Scientist: The target is an ASCH domain-containing protein from a Chloroflexota bacterium: MTSVTEGSMEKLVLAITAEHADALLDGTRAADHRTSPPAHLPAKAYLAVVGTGTVVGECVLGERSGRTKAGWTLPVTKARRYKRPRPVADFGLQKIPRSFRYV

The starting binder is a nanobody: QVQLQESGGGLVQPGGSLRLSCAASGSGGIILAMGWYRQPPGKQREWVATIFLDGKTMYADSVKGRFAISRDNAKNTVYLQMNDLKPEDTAVYYCNAEEPDPNSWGQGTQVTVSS

This is the structural model for those sequences.
């Protein structure tokens, strides 16, 4: 499996802190780490910054690569910052989910 | 917080090779992944390669096939083998440890590819 087509890739809104979102979007962090990972990976992830009600960019979450006591590690590729933040409602949600939600 | 020390940088001719090393010590946290980033002259720091705990590796498109990241668990050290070096690979190379909190960074090692 050398690529994921648009029609086959699941999409989700990912709750994330501003600091971690910036690191992924600036390319200074290569993975997302969380205790309860999405079941269907790889997935396109919209990065929703907790406390703001906005999505600041997107990336691709890859399949789980390892587990620690801090949770699972999900490789991140194709991170892209939006020119301006978009309200989470543009992605079909009333508010930022606790961890993530498929859309 | 993890302390990281890079070594192995230097001056090399185009087409040459270098091997960078990064020794990790003083860990009080959980290391989730280790990797290499670089900052070319006058440019922003950019990702180069990452190795994850399960041994999976990822590379920037610009270095695929030329660079190889590896880890020696016994030495708590990560390596970057850089082959077929080009002038555009000239940069300060930074080792990085991904942790649940802010990442840890080394001080950088200069790689210069010039004839």
């Amino acid at each position: 499996m050398t690529s994921v087509t648009e029609g086959s890739m699941e999409k989700l809104v990912l709750a994330i802190t501003a600091e971690h979102a910036d690191a992924l979007l600036d390319g200074t962090r290569a993975a997302d780490h969380r205790t309860s990972p999405p079941a269907h990976l790889p997935a396109k992830a919209y990065l929703a910054v907790v406390g703001t009600g906005t999505v600041v960019g997107e990336c691709v979450l890859g399949e789980r690569s390892g587990r620690t006591k801090a949770g699972w590690t999900l490789p991140v590729t194709k991170a892209r910052r939006y020119k301006r933040p978009r309200p989470v409602a543009d992605f079909g949600l009333q508010k930022i989910p606790r961890s993530f939600r498929y859309v | 917080q993890v302390q990281l020390q890079e070594s192995g940088g230097g001056l090399v001719q185009p087409g040459g090779s270098l091997r960078l090393s990064c020794a990790a010590s003083g860990s009080g946290g959980i290391i989730l992944a280790m990797g290499w980033y670089r900052q070319p002259p006058g440019k922003q720091r950019e990702w180069v390669a990452t190795i994850f705990l399960d041994g999976k590796t990822m590379y920037a498109d610009s270095v695929k096939g030329r660079f190889a990241i590896s880890r020696d668990n016994a030495k708590n050290t990560v390596y970057l083998q850089m082959n077929d070096l080009k002038p555009e690979d000239t940069a300060v190379y930074y080792c990085n440890a991904e942790e649940p909190d802010p990442n840890s960074w080394g001080q950088g090692t200069q790689v210069t590819v010039s004839s």

Where does it sit?

Colleague: Numbering each chain sequentially, it covers the target's helix residue H20, the stretch from G27 to H33, and the strands and loops from R64 to T77. The binder's CDR1 lies near target T68 and K69, CDR2 near S65 and P75, and CDR3 near R29. No experiment stands behind any of this; structures and binding outcomes alike are predictions. Each variant is compared with the reference, the best design so far.

Scientist: What happens to binding when the binder carries L32→Y/M58→N?

Colleague: It is predicted to deteriorate, so the start remains the reference. Binder L32 rests against target H33 and T68, and M58 against target P75 and T77. The variant has no reliable placement. Tyrosine may crowd the first spot, or the short, polar asparagine may cover the proline poorly.

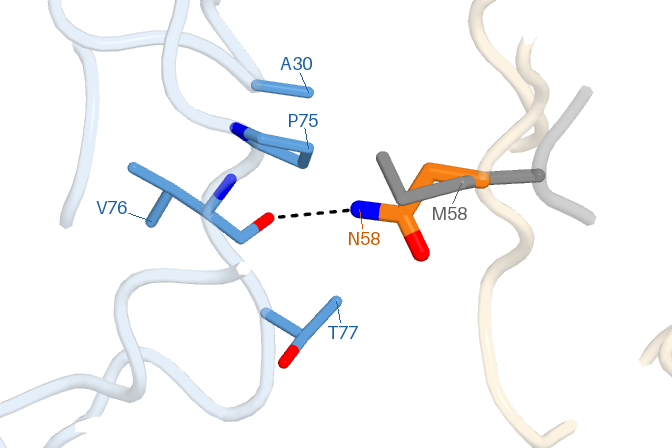
M58→N beside target P75 and T77, with the old side chain gray, the new one orange and the target's residues blue. Only one of the repeated predictions is pictured each time, with dashes for its possible hydrogen bonds; the description keeps to bonds found in a majority of the models.

Scientist: Would you expect G29→S to loosen the binder's hold?

Colleague: No, the predicted hold tightens, and this becomes the reference. Neither residue makes lasting contact with the target, so the contacts don't explain the gain. Serine might restrain a glycine-rich CDR1.

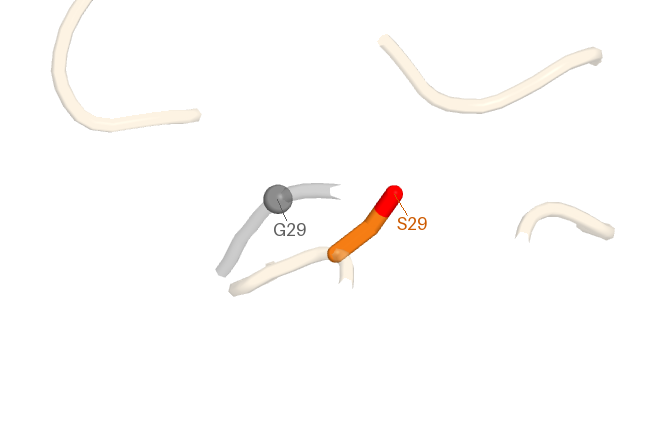
G29→S, with no target residue close enough to draw.

Scientist: If D54→G/N103→Y were made, would you call the result a stronger or weaker binder?

Colleague: Much weaker, by prediction, and we drop it. Binder D54 lies against target S65, their backbones hydrogen-bonded, while N103 hydrogen-bonds to target R29 and the T28 backbone. No dependable pose emerges for the variant. Glycine could loosen CDR2, and tyrosine may be unable to reproduce the small amide's bonds.

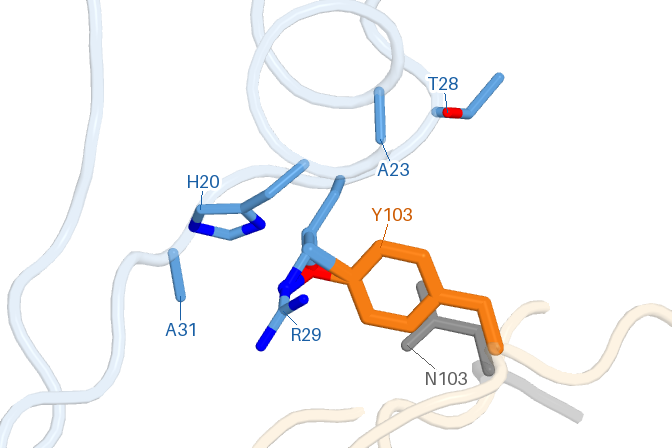
N103→Y near target T28 and R29.

Scientist: Does the G28→I/L32→A/L53→V variant still hold onto the target as well as before?

Colleague: Yes, and far better in the model, so all three changes enter the reference. Binder position 28 has no settled contact either way. A32 only grazes target H33, T68 and T73, whereas leucine pressed against H33 and T68. V53 sits against target G66, where leucine merely brushed the neighboring residues.

Binder D54 also reaches G66, and E99 trades a backbone hydrogen bond to target R29 for a salt bridge, though binder I30 leaves target T68. Smaller side chains may let the loops settle closer, but no single change can claim the gain.

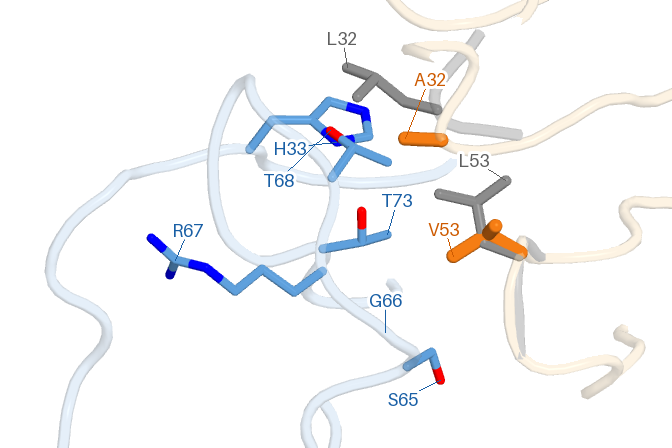
L32→A and L53→V beside target H33, G66, T68 and T73.

Scientist: How does binding respond to I31→T?

Colleague: It probably deteriorates sharply, and isoleucine stays. Binder I31 only skims target T68, yet with threonine the complex has no trustworthy arrangement. So light a contact hardly explains that. Perhaps isoleucine supports the shape of CDR1 in a way the smaller, polar threonine cannot.

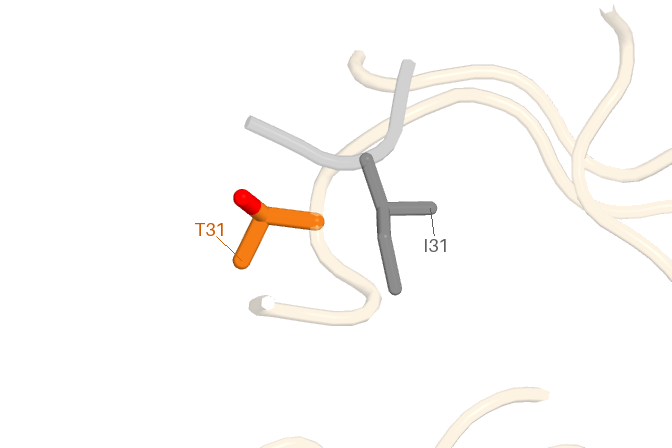
I31→T laid onto the reference pose, with no target residue near enough to draw.

Scientist: Would you expect A32→F/M58→Q/P100→V to loosen the hold?

Colleague: Yes, the predicted hold loosens greatly, and the reference stands. Binder A32 sits just within reach of target H33, T68 and T73, M58 covers target P75, and P100 has no persistent partner. The variant's position is uncertain. A phenyl ring may not fit, glutamine brings polarity to a nonpolar contact, and losing proline could relax CDR3.

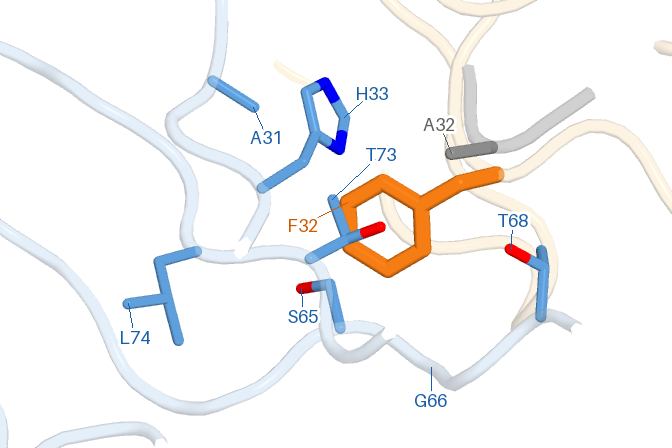
A32→F laid onto the reference pose, near target H33, T68 and T73.

Scientist: Would I30→F/E98→L/D101→Y make a stronger or weaker binder?

Colleague: A far weaker one is predicted, so none of these is kept. Binder I30 leans on target K69. E98 forms a salt bridge with target R29 and hydrogen-bonds to H33 and the backbone of A30 and A31. D101 pairs with R29 too, and hydrogen-bonds to target H20. The variant finds no convincing pose. Removing both carboxylates from around the arginine is a plausible cause, though the new ring at position 30 may contribute.

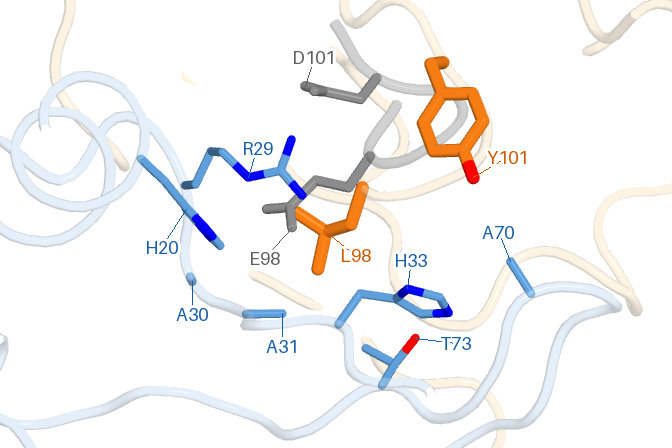
E98→L and D101→Y near target H20, R29, A30, A31 and H33.

Scientist: Does the I30→F/T50→S/V53→G variant hold on as well as the reference?

Colleague: No, it is expected to hold far less well and is set aside. Binder I30, T50 and V53 touch target K69, A30 and G66 respectively, and the variant cannot be placed with confidence. Serine and glycine strip away carbon that fits against small target residues, while phenylalanine adds bulk. Any of these could matter.

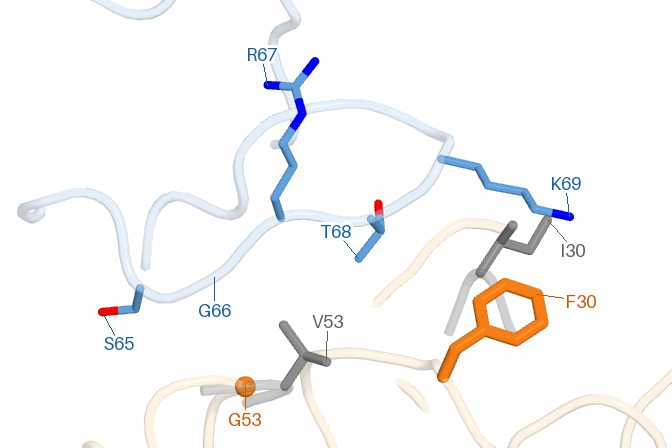
V53→G and I30→F along target S65 to K69.

Scientist: What happens to binding with F52→I/V53→A/D54→L?

Colleague: It probably falls steeply, and the reference is unchanged. Binder F52 spans target A31, S65, T73 and P75, while V53 meets G66 and D54 meets both S65 and G66. No clear binding mode remains. The changes remove a broad ring, shorten its neighbor and put a hydrophobic group beside a serine, which together may spoil the fit of CDR2.

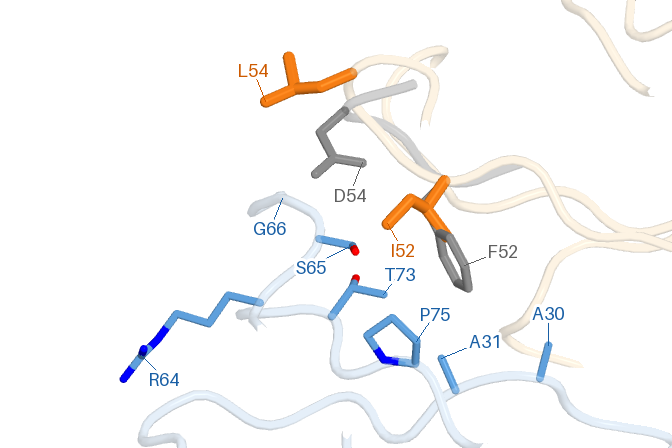
F52→I and D54→L laid onto the reference pose, near target S65, G66, T73 and P75.

Scientist: Would you expect F52→Y alone to loosen the hold?

Colleague: Yes, greatly, according to the prediction, so phenylalanine stays. The tyrosine keeps target S65 and P75 and adds a hydrogen bond to the target's A30 backbone, but it gives up packing against A31 and T73. Binder P100 gains target A70, while E99 leaves target H33 and swaps its R29 salt bridge for a backbone hydrogen bond. Accommodating the hydroxyl seems to shift the interface, costing more than the new bond repays.

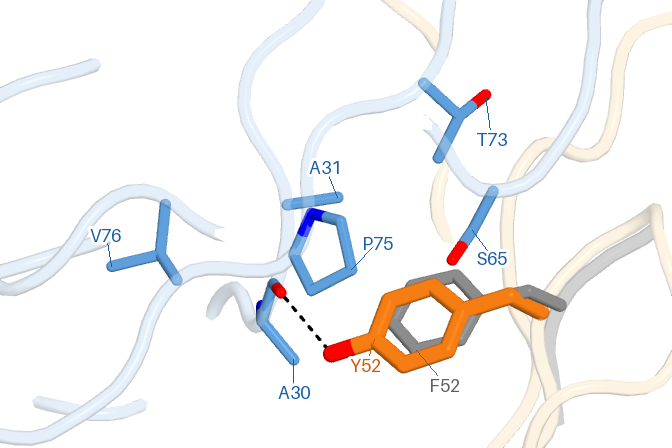
F52→Y among target A30, A31, S65, T73 and P75.

Scientist: If V53→T/D54→Y/E98→S were made, would the binder be stronger or weaker?

Colleague: Much weaker in the model, and we keep the reference. Binder V53 and D54 normally lie along the target strand at G66, and E98 links target R29, A30, A31 and H33. The variant has no credible pose. Serine lacks glutamate's reach and charge, but the added polarity at 53 and bulk at 54 could also be responsible.

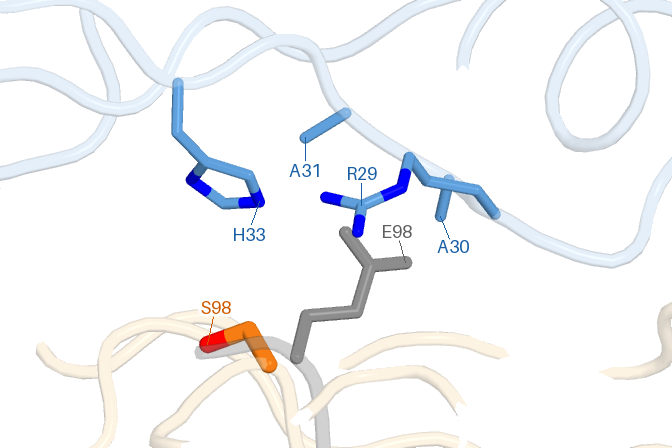
E98→S laid onto the reference pose, facing target R29, A30, A31 and H33.

Scientist: With only N103→Y, does the binder hold on as well as before?

Colleague: No, its predicted hold is far poorer, so asparagine stays. Binder N103 hydrogen-bonds to target R29, whereas tyrosine finds no stable partner. Other contacts move too: binder W47 replaces T50 against target A30, V53 leaves target G66, and E98 loses its bond to the target's A31 backbone. The amide may help set the whole binder's position. This change could be enough to account for the earlier D54→G/N103→Y result, leaving the effect of that glycine unknown.

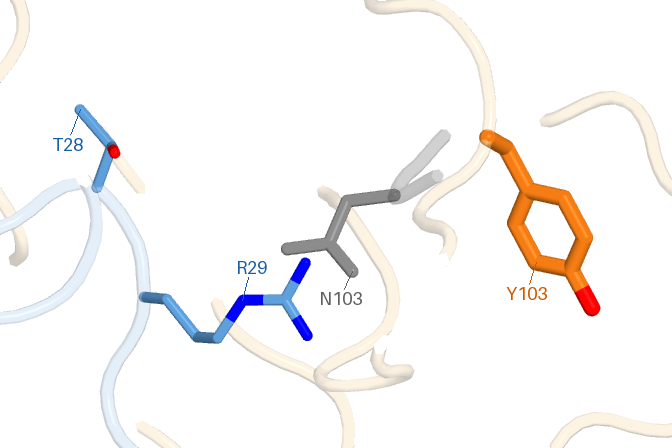
N103→Y beside target T28 and R29.

Scientist: What becomes of binding with I31→L/A32→K?

Colleague: It probably deteriorates a great deal, and neither change is retained. Both original binder residues lightly touch target T68, with A32 also near H33 and T73. The variant's placement is unreliable. Lysine may be too long and too charged for that space, and leucine's different branching might disturb CDR1.

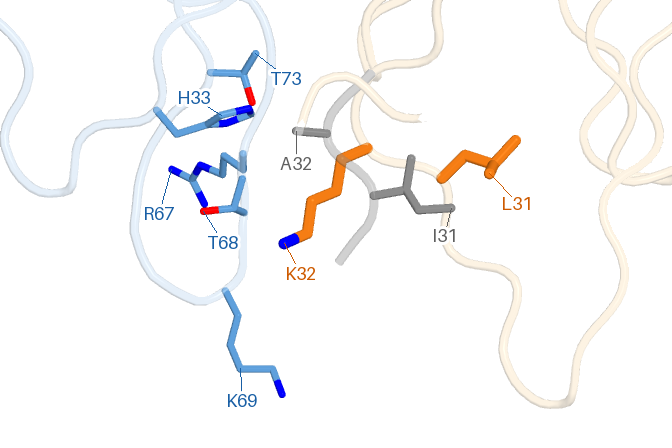
A32→K and I31→L near target H33, T68 and T73.

Scientist: Would you expect S29→N/I30→G to loosen the hold?

Colleague: No, it is predicted to tighten, and this is the new reference. Binder position 29 still has no regular partner. G30 gives up isoleucine's contact with target K69 and just brushes T68, while binder E98 gains packing against target H33. Shedding bulk may help the binder seat itself, but the two changes aren't separated. Evidently this design can do without the K69 contact.

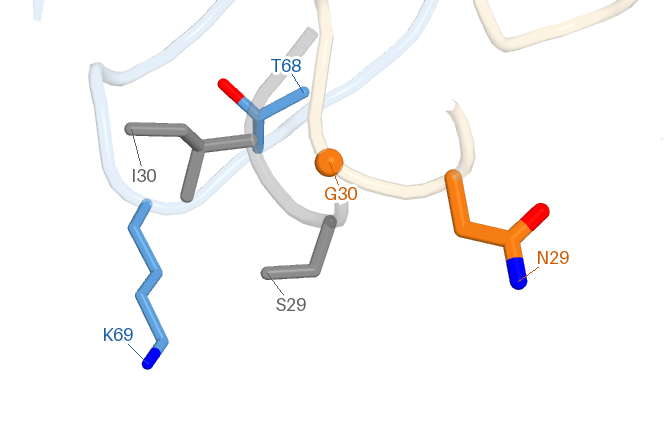
I30→G and S29→N near target T68 and K69.

Scientist: Would you call the D54→E/E99→R variant stronger or weaker?

Colleague: Far weaker, as computed, so it is discarded. Binder D54 hydrogen-bonds to target S65 and lies against S65 and G66; the longer glutamate keeps only the packing with S65. Binder E99 has a salt bridge to target R29 and touches H33, whereas arginine makes only a backbone hydrogen bond to R29. Some packing appears elsewhere, but binder V53 loses target G66 and D101 loses target H20. Charge repulsion near R29 and a poorer fit along the strand are both plausible.

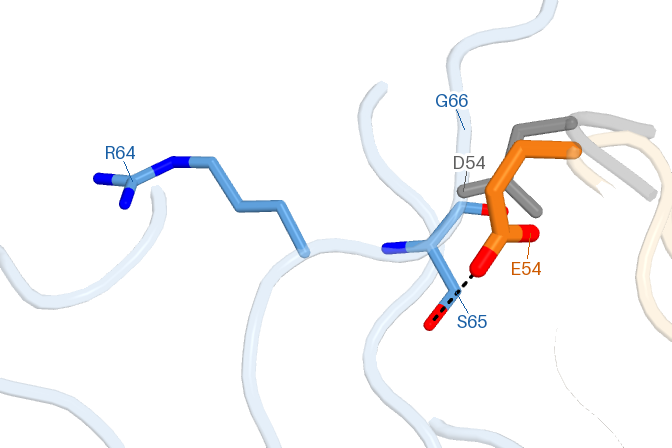
D54→E beside target R64, S65 and G66.

Scientist: Does the F52→P/V53→T/D54→E variant keep its hold?

Colleague: No, the modelled hold is much poorer, and the reference stays. Binder F52 covers target S65, T73 and P75, V53 meets G66 and T68, and D54 bonds to S65. No well-defined complex is predicted for the variant. Proline removes the aromatic surface and constrains the backbone, while its neighbors change in polarity and length, so the cause can't be narrowed down.

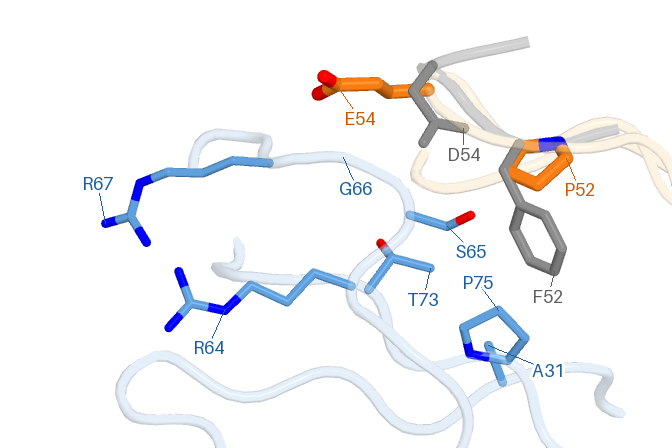
F52→P and D54→E laid onto the reference pose, near target S65, G66, T73 and P75.

Scientist: What happens to binding when the binder carries A32→M/D54→N?

Colleague: It probably worsens sharply, so both changes are dropped. Methionine fits against target H33, G71, W72 and T73, where alanine made only glancing contact. Asparagine keeps the packing with target S65 and G66 and hydrogen-bonds to the S65 backbone. However, binder E98 loses its salt bridge to target R29 and its packing with H33, and D101 loses its bond to target H20. The local gains may come at the price of displacing CDR3.

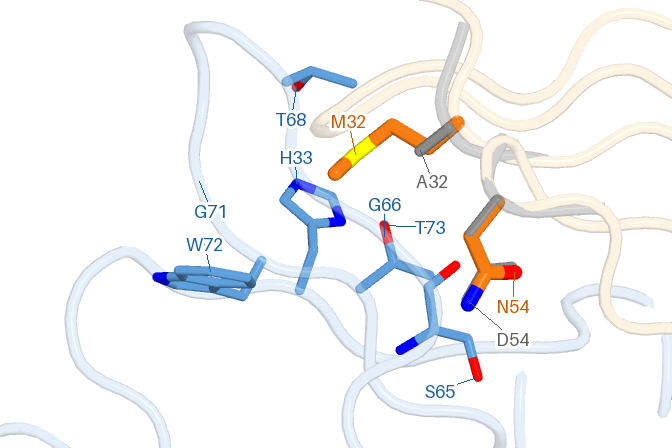
D54→N and A32→M near target H33, S65, G66, W72 and T73.

Scientist: Which design is best overall?

Colleague: The reference reached with S29→N/I30→G. It differs from the start by G28→I/G29→N/I30→G/L32→A/L53→V, has a confidently modelled interface and is predicted to bind far better.

Its sequence is: QVQLQESGGGLVQPGGSLRLSCAASGSINGIAAMGWYRQPPGKQREWVATIFVDGKTMYADSVKGRFAISRDNAKNTVYLQMNDLKPEDTAVYYCNAEEPDPNSWGQGTQVTVSS

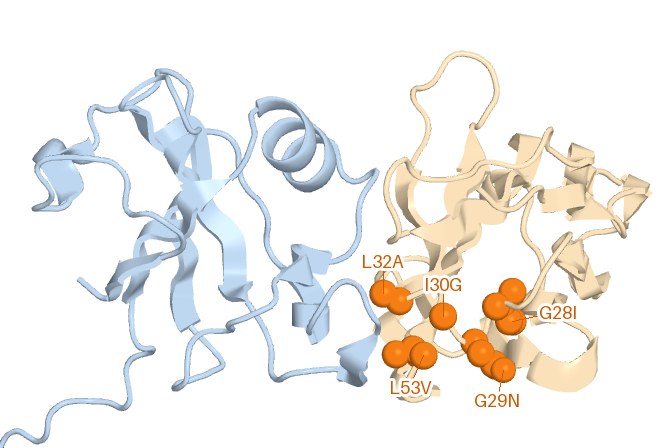
The final complex, with the target pale blue, the binder pale orange and side chains that differ from the start as orange spheres.

Scientist: So what does this target want from a binder?

Colleague: The predictions favor acidic residues at binder positions 98, 99 and 101 and a small amide at 103, all gathered around target R29, with E98 also bonding to H33 and the nearby backbone, and D101 to H20. In CDR2 they favor phenylalanine at 52 against target S65, T73 and P75, compact valine at 53 against G66, and aspartate at 54 beside S65. Binder Y37, T50 and M58 add packing against target T28, A30 and P75 respectively. In CDR1 they favor small residues at 30 and 32, with isoleucine kept at 31.

The clearest things to avoid are threonine at 31 and tyrosine at 52 or 103, since each alone greatly weakens predicted binding. Bulk at 32 and loss of the CDR3 acids also look unfavorable, though that evidence comes from combined changes. Be wary of any added contact that comes at the expense of the network around target R29.